# Fitting a Minibinder to the Strands of an Alpha-Amylase

A surface built from beta strands poses a mixed chemical problem. At this site on an alpha-amylase from Bacteroidaceae, hydrophobic and aromatic side chains lie beside charged and polar groups. Covering the former releases water favorably, but covering the latter is costly unless they find new partners.

The target sequence is: MSENKTVKYHIPEQGIYLYARTSDGKTEMIVLNSTDKEQVLPSQHYNALTQDSKEGTIITTGKKVNFTQNLTIPANRSLIIEF

The starting minibinder, 90 residues long, is: MLSPEQKAEVKFLKNQLKNPKMRKKFKRFLRKNRRRISRILRKNGVSSSLLKKAIKGDLKFLEKFVERMAKISPELGYLFVRFFALNEDQ

The two are predicted to dock like this:
């Protein structure tokens, strides 16, 4: 049995939408940039979703992300980070 | 009426659908996941006939389809966003 929890957050000034879904002990955080400009998201804007986790992996590239770092999201693109 | 979060989600989905390659991939995704999506629709009291129409639909139909699905169920919104995020044409 898996439990799905979604936590949502929207930063209107930057047009960034965040949510995280936890299932079977793994969390996916999705970061959407719905604007025509590259956006940089400081860790204080997403740390509510990562909580006690220190790092995650971008699932499309396999690259690791330290959750103390800024996230850069290209225009009209997204990141999915597993942790 | 859409919440701010739903508006951002739908805008992302519609922007992705403007790319013909992404529309083709999305239709294939809908076909491959027909059972799961139909189950979610039934749970929310919505006819699965909309899914059949979306698989064969044009851009305008697909745009309305994703907006309606995101409003019906957060699970469907998440599922579609995840598909596009994994298949973004770089």

All structures and binding effects described here are predicted by computation, not measured in a laboratory. Each design is made from the best one so far, called the incumbent. At the start, the binder meets the target mainly through helices 1 and 5.

## Design 1: E88Q

In the E88Q variant, predicted binding is about as strong as in the starting design. Like the glutamate before it, the glutamine on helix 5 lies against target Arg77 and hydrogen-bonds to the side chain and backbone of Ser78. A negative charge therefore seems dispensable here. The starting design remains the incumbent.

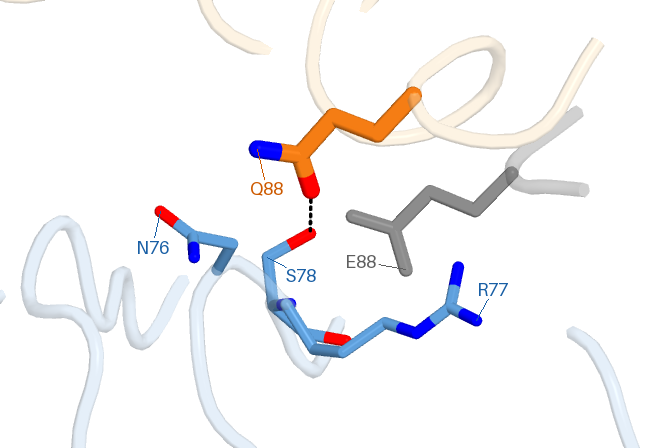
E88Q, with the old side chain in gray, the new one in orange, and target Asn76, Arg77 and Ser78 in blue. Here and below, any dashes link polar atoms that lie close in one sampled model; only those that persist from model to model count as bonds in the text.

## Design 2: E5P, E9M and E88Q

The prediction for E5P, E9M and E88Q together is affinity-enhancing. On helix 1, two glutamates that only graze the target give way to proline and methionine, both resting against target Tyr17. Binder Gln88 hydrogen-bonds to the backbone of target Asn76 and Ser78. Nonpolar side chains plausibly suit the tyrosine ring better, though no single mutation can be credited. All three are carried forward.

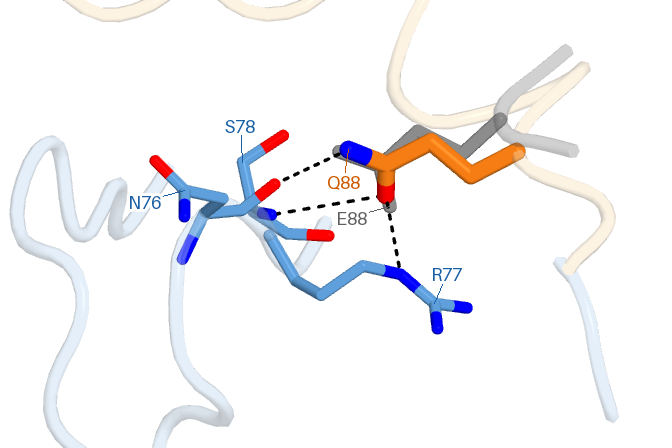
E88Q beside target Asn76, Arg77 and Ser78.

## Design 3: F12W

F12W greatly improves predicted binding. Phenylalanine on helix 1 touches target Leu32, Ser34, Asn76, Arg77 and Ser78, whereas tryptophan keeps only Leu32. The binder also repositions, moving its Pro5 and Met9 off target Tyr17 and bringing its Pro5 and Gln6 onto target Tyr9. The larger ring may favor a better overall seating, since its own contacts do not explain the gain. This design becomes the incumbent.

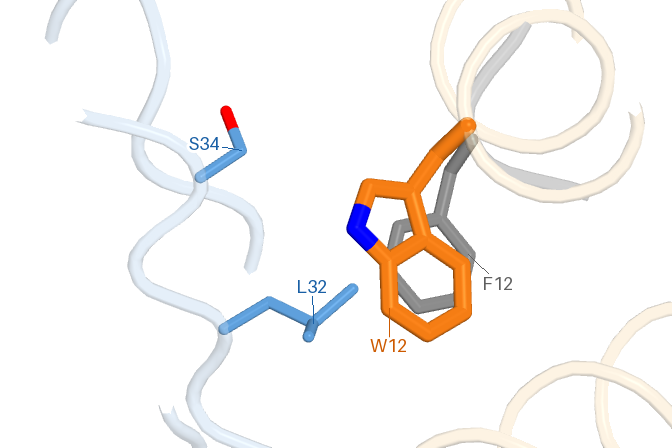
F12W near target Leu32 and Ser34, with the old binder superimposed on the new pose.

## Design 4: A8Y, P74L and Y78M

Should the binder carry A8Y, P74L and Y78M, its affinity is expected to fall sharply. Although the binder moves, its positions 8 and 74 still touch target Tyr17 and Val7, respectively. Methionine at 78 preserves much of the tyrosine's packing but loses the hydrogen bonds to target Glu28. That loss is a plausible cause, but so is added bulk at the other positions. None is kept.

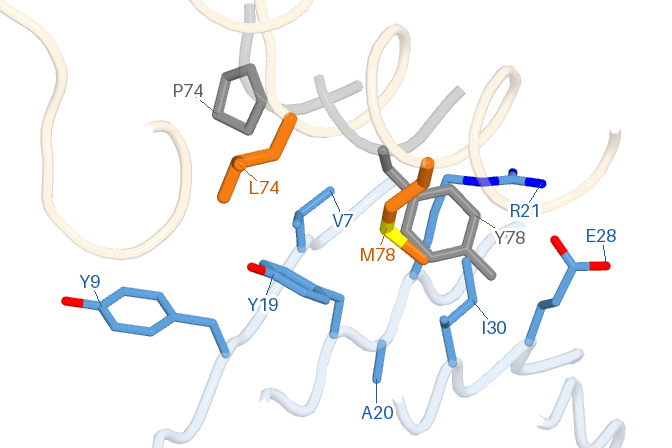
Y78M and P74L with target residues including Val7, Tyr19, Arg21, Glu28 and Ile30.

## Design 5: Q90Y

With Q90Y in place, the binder is predicted to bind worse than the incumbent. Neither residue at this terminal loop position makes lasting contact with the target, so there is no direct explanation. Elsewhere, binder Tyr78 loses its hold on target Ala20 and the Glu28 backbone, and binder Val81 leaves target Tyr19, suggesting an indirect effect. Gln90 stays.

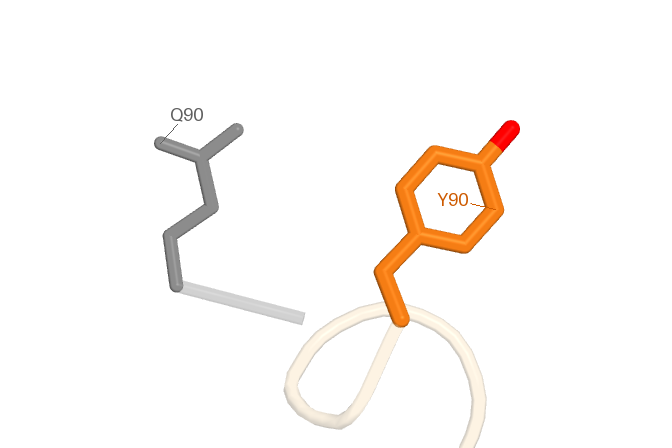
Q90Y, with the old binder superimposed on the new pose and no target residue near enough to draw.

## Design 6: R36V, L86R and Q88R

In the variant with R36V, L86R and Q88R, modelled binding is far weaker than in the incumbent. Valine on helix 2 removes a positive charge near target Lys5 and Arg21. However, binder Arg86 touches target Ile59 where leucine covered Ile80, and binder Arg88 trades a hydrogen bond to target Ser78 for one to the Asn76 backbone while approaching Arg77. Placing positive charges against hydrophobic and positive groups probably outweighs any relief, although the effects cannot be separated. The set is dropped.

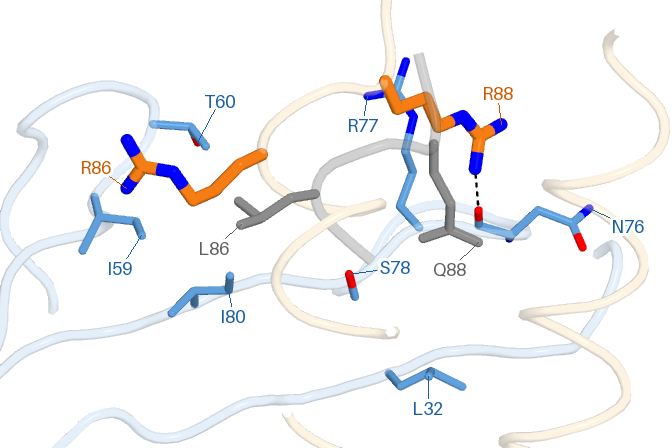
Q88R and L86R with target residues including Ile59, Asn76, Arg77, Ser78 and Ile80.

## Design 7: Q88V

Q88V is computed to be strongly affinity-reducing. The incumbent's glutamine hydrogen-bonds to target Ser78, while valine merely brushes target Arg77, and the binder settles differently. A short, branched hydrocarbon has neither the reach nor the polar tip that glutamine and glutamate share, which probably accounts for the loss. Gln88 is retained.

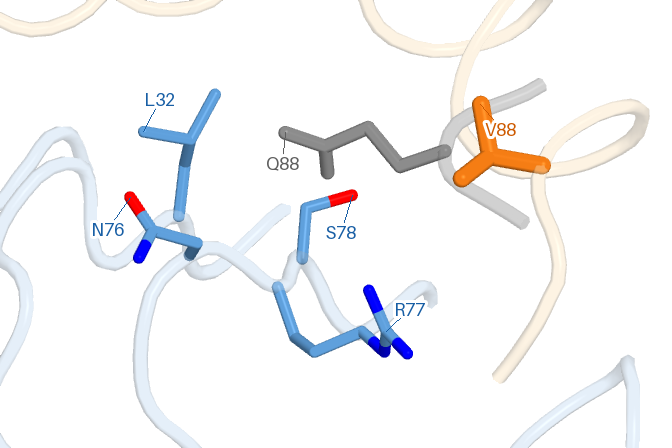
Q88V near target Leu32, Asn76, Arg77 and Ser78.

## Design 8: K43E, Y78F and Q88E

Together, K43E, Y78F and Q88E greatly weaken predicted binding. Position 43 on helix 2 has no stable partner on the target before or after. Binder Glu88 keeps the hydrogen bond to target Ser78 and adds a salt bridge to Arg77. Binder Phe78 still contacts target Tyr19, Arg21 and Ile30 but cannot hydrogen-bond to Glu28. The missing hydroxyl is a reasonable suspect, though combined mutations and an altered pose leave this unproven. The incumbent stands.

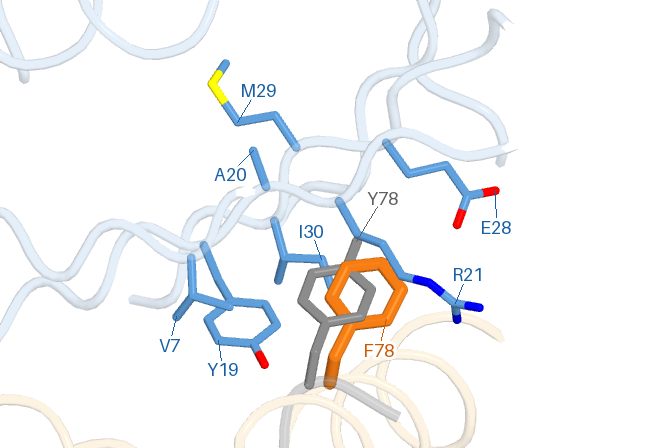
Y78F with target residues including Tyr19, Arg21, Glu28 and Ile30.

## Design 9: R82Y

Should the binder carry R82Y, its predicted affinity drops steeply. Arginine on helix 5 forms a salt bridge with target Glu28 and touches Ile30. Tyrosine substitutes a neutral hydrogen bond and extends the packing to target Ile59 and Ile80. The wider contact apparently cannot repay the lost charge pairing, a reminder that touching more residues need not help. Arg82 stays.

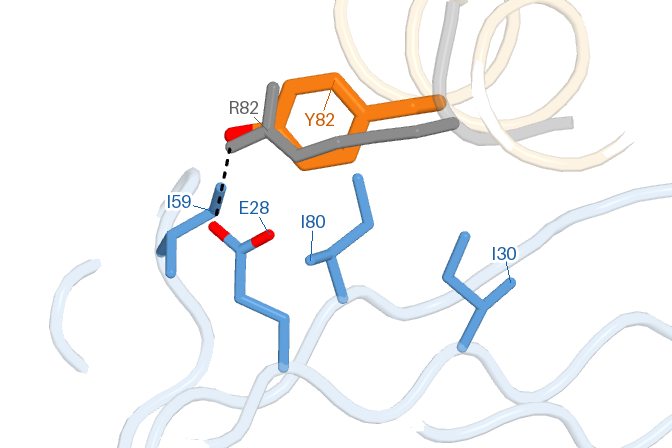
R82Y among target Glu28, Ile30, Ile59 and Ile80.

## Design 10: A8T

With A8T in place, the binder is expected to bind less well. Alanine on helix 1 rests against target Tyr17. Threonine keeps that contact, reaches target Gly15 and hydrogen-bonds to His10, but the binder shifts and its Pro5 and Gln6 leave target Tyr9. The extra bulk may disturb the seating of the helix, and threonine is also a poorer helix former. Ala8 is retained.

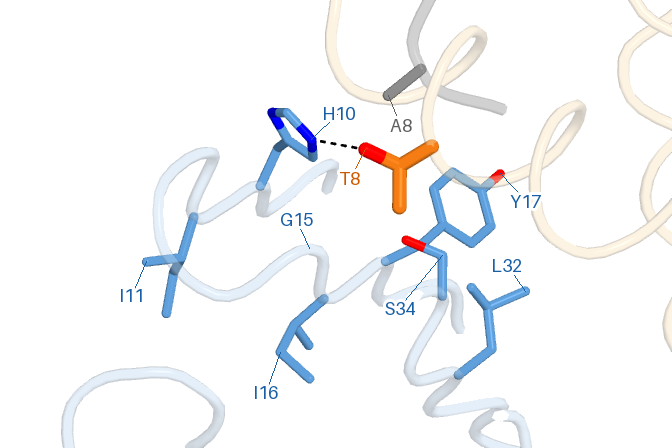
A8T with target residues including His10, Gly15 and Tyr17.

## Design 11: Q6N

In the Q6N variant, computed binding is far weaker than in the incumbent. Glutamine on helix 1 lies against target Tyr9, whereas asparagine, one methylene shorter, finds no lasting contact. As the binder moves, its Pro5 also loses target Tyr9 and Ile11. Since both side chains end in an amide, reach or helix preference is the likely difference. The mutation is discarded.

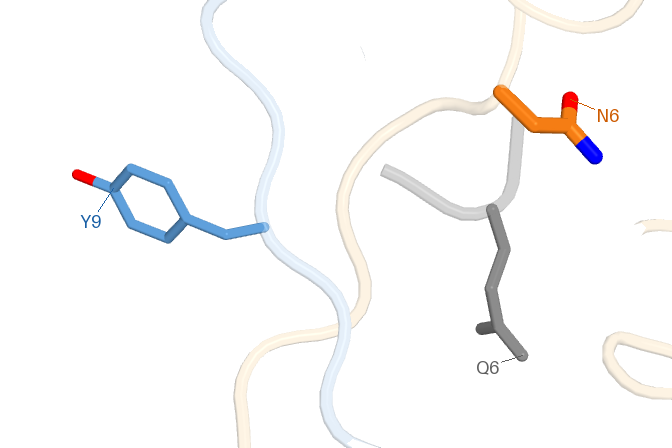
Q6N beside target Tyr9.

## Design 12: E75W

The prediction for E75W is strongly affinity-reducing. Glutamate on helix 5 touches target Lys5 and forms a salt bridge with Arg21. Tryptophan can lean against that arginine but cannot balance its charge, and the pose changes. This positively charged patch appears to prefer a carboxylate to a large ring, so the binder keeps Glu75.

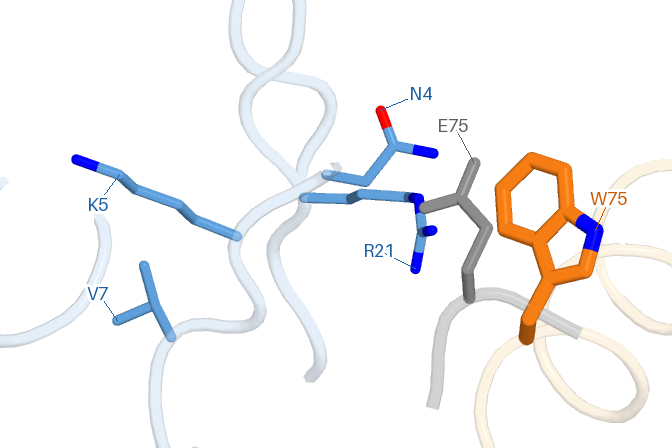
E75W near target Asn4, Lys5, Val7 and Arg21.

## Design 13: P5A

P5A improves predicted binding. Proline sits against target Tyr9 and Ile11, while alanine only skims Ile16 and Tyr17. The more informative change is nearby: binder Gln6 and Met9 move from target Tyr9 to Tyr17, and the methionine also reaches target Leu32. Alanine may help by letting helix 1 settle into a more favorable position. This design becomes the incumbent.

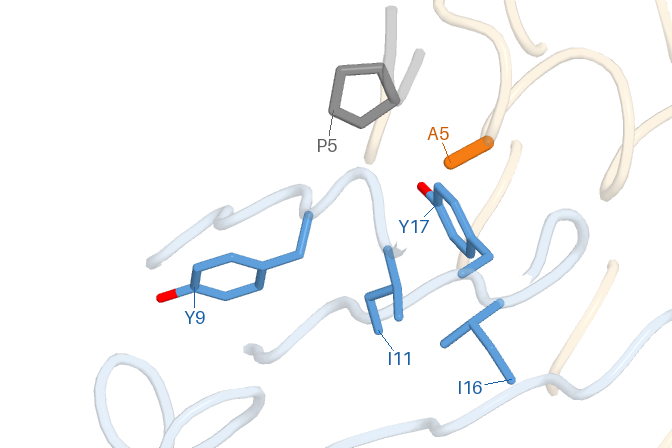
P5A with target Tyr9, Ile11, Ile16 and Tyr17.

## Design 14: M9Q

Should the binder carry M9Q, its affinity is predicted to fall substantially. Methionine on helix 1 spans target Tyr17 and Leu32, but glutamine retains only Tyr17. In the altered pose, binder Trp12 also loses its hydrogen bond to the backbone of target Asn76. Methionine and glutamine are similar in length, so the polar amide is probably a poor match for the leucine surface. Met9 stays.

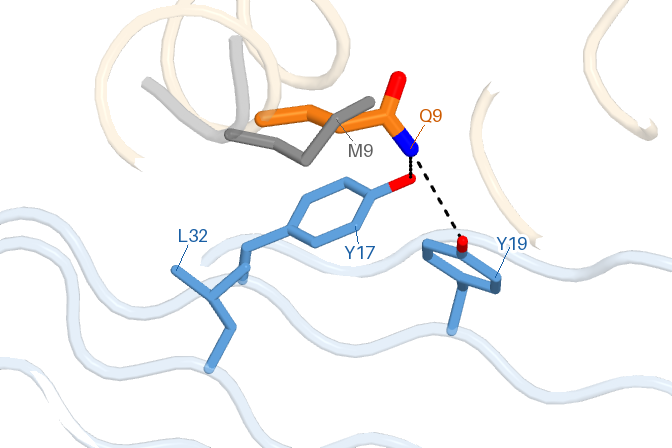
M9Q near target Tyr17, Tyr19 and Leu32.

## Design 15: W12M

With W12M in place, the modelled binder holds the target far less well. In the incumbent, tryptophan contacts target Leu32, Ser34 and Asn76 and hydrogen-bonds to the Asn76 backbone. Methionine touches target Leu32, Ser34 and Arg77, but offers neither a broad, rigid ring nor a side-chain hydrogen bond donor. Either feature may matter, and Trp12 is retained.

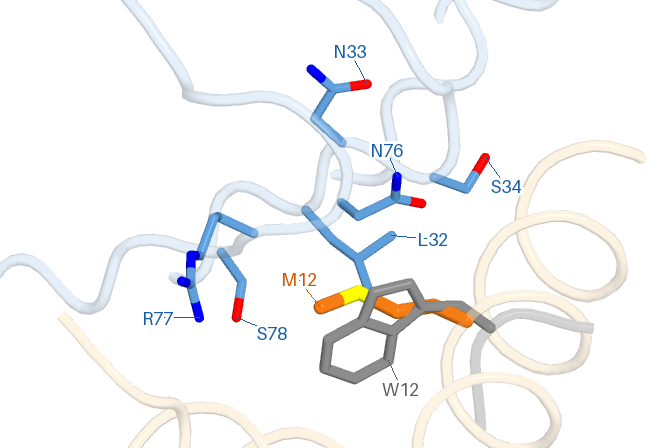
W12M with target residues including Leu32, Ser34, Asn76 and Arg77.

## Design 16: Y78D

In the Y78D variant, predicted binding is much weaker than in the incumbent. Aspartate keeps contact with target Tyr19 and, as the binder repositions, forms a salt bridge with target Lys8. It gives up the tyrosine's packing against target Arg21 and Ile30 and its hydrogen bond to Glu28. A new ion pair seems a poor substitute for a long ring with a polar tip. The incumbent is unchanged.

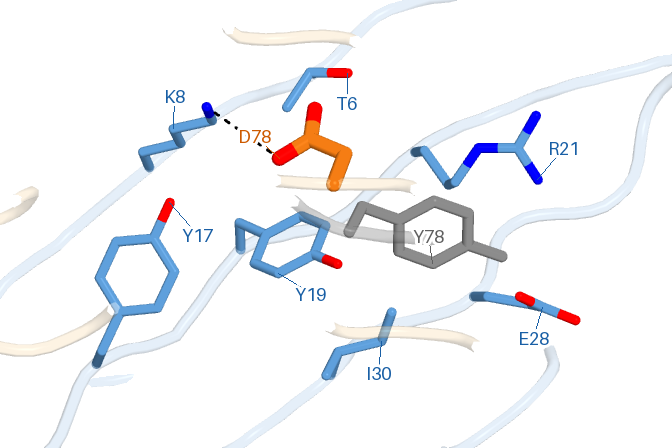
Y78D with target residues including Lys8, Tyr19, Arg21, Glu28 and Ile30.

## Design 17: A8I

A8I is computed to be strongly affinity-reducing. Alanine now only grazes target Gly15 and Ser34, whereas isoleucine lies against Gly15 and Ile16. Elsewhere, binder Gln6 loses target Tyr17, and binder Glu75 loses its salt bridge to target Arg21. As with threonine, a larger side chain here seems to gain local contact at the expense of other interactions. Ala8 stays.

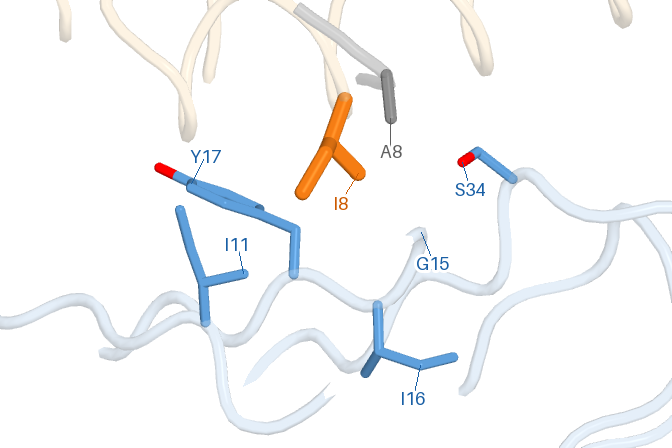
A8I with target residues including Gly15, Ile16, Tyr17 and Ser34.

## The resulting binder

The best design overall is Design 13, which is predicted to bind far better than the start, with a confidently modelled interface. It differs from the start by E5A, E9M, F12W and E88Q.

Its sequence is: MLSPAQKAMVKWLKNQLKNPKMRKKFKRFLRKNRRRISRILRKNGVSSSLLKKAIKGDLKFLEKFVERMAKISPELGYLFVRFFALNQDQ

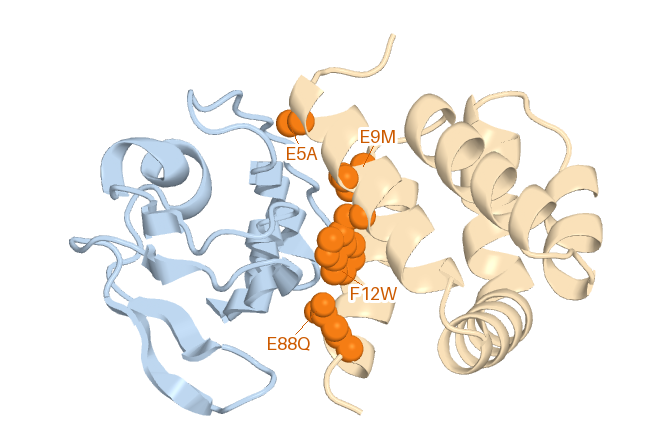
The whole final complex, with the target in pale blue, the binder in pale orange, and side chains that differ from the start as orange spheres.

## What this target wants from a binder

The predictions favor hydrophobic cover for the strands, bordered by well-matched polar partners. On binder helix 1, that means tryptophan at 12, over target Leu32 and within reach of the Asn76 backbone, and a flexible nonpolar methionine at 9, spanning target Tyr17 and Leu32. Glutamine is preferred to asparagine at binder position 6, and alanine fares best among the residues tried at 5 and 8.

On helix 5, the predictions favor tyrosine at 78, with its ring against target Tyr19, Arg21 and Ile30 and its hydroxyl at Glu28. Complementary charges flank it: binder Glu75 pairs with target Arg21, and binder Arg82 with target Glu28. Binder position 88 suits a long hydrogen-bonding side chain such as glutamine, facing target Asn76 to Ser78. Binder Val81, Ala85 and Leu86 cover the hydrophobic patch of target Ile30, Leu32 and Ile80, although none is tested alone.

The predictions argue against trading either helix 5 salt bridge for an aromatic ring, enlarging position 8, making position 9 polar, or shortening the side chains at 6, 12, 78 and 88. Less certainly, they disfavor arginine at 86 and 88. An added contact is worth having only if it repays the interactions it displaces.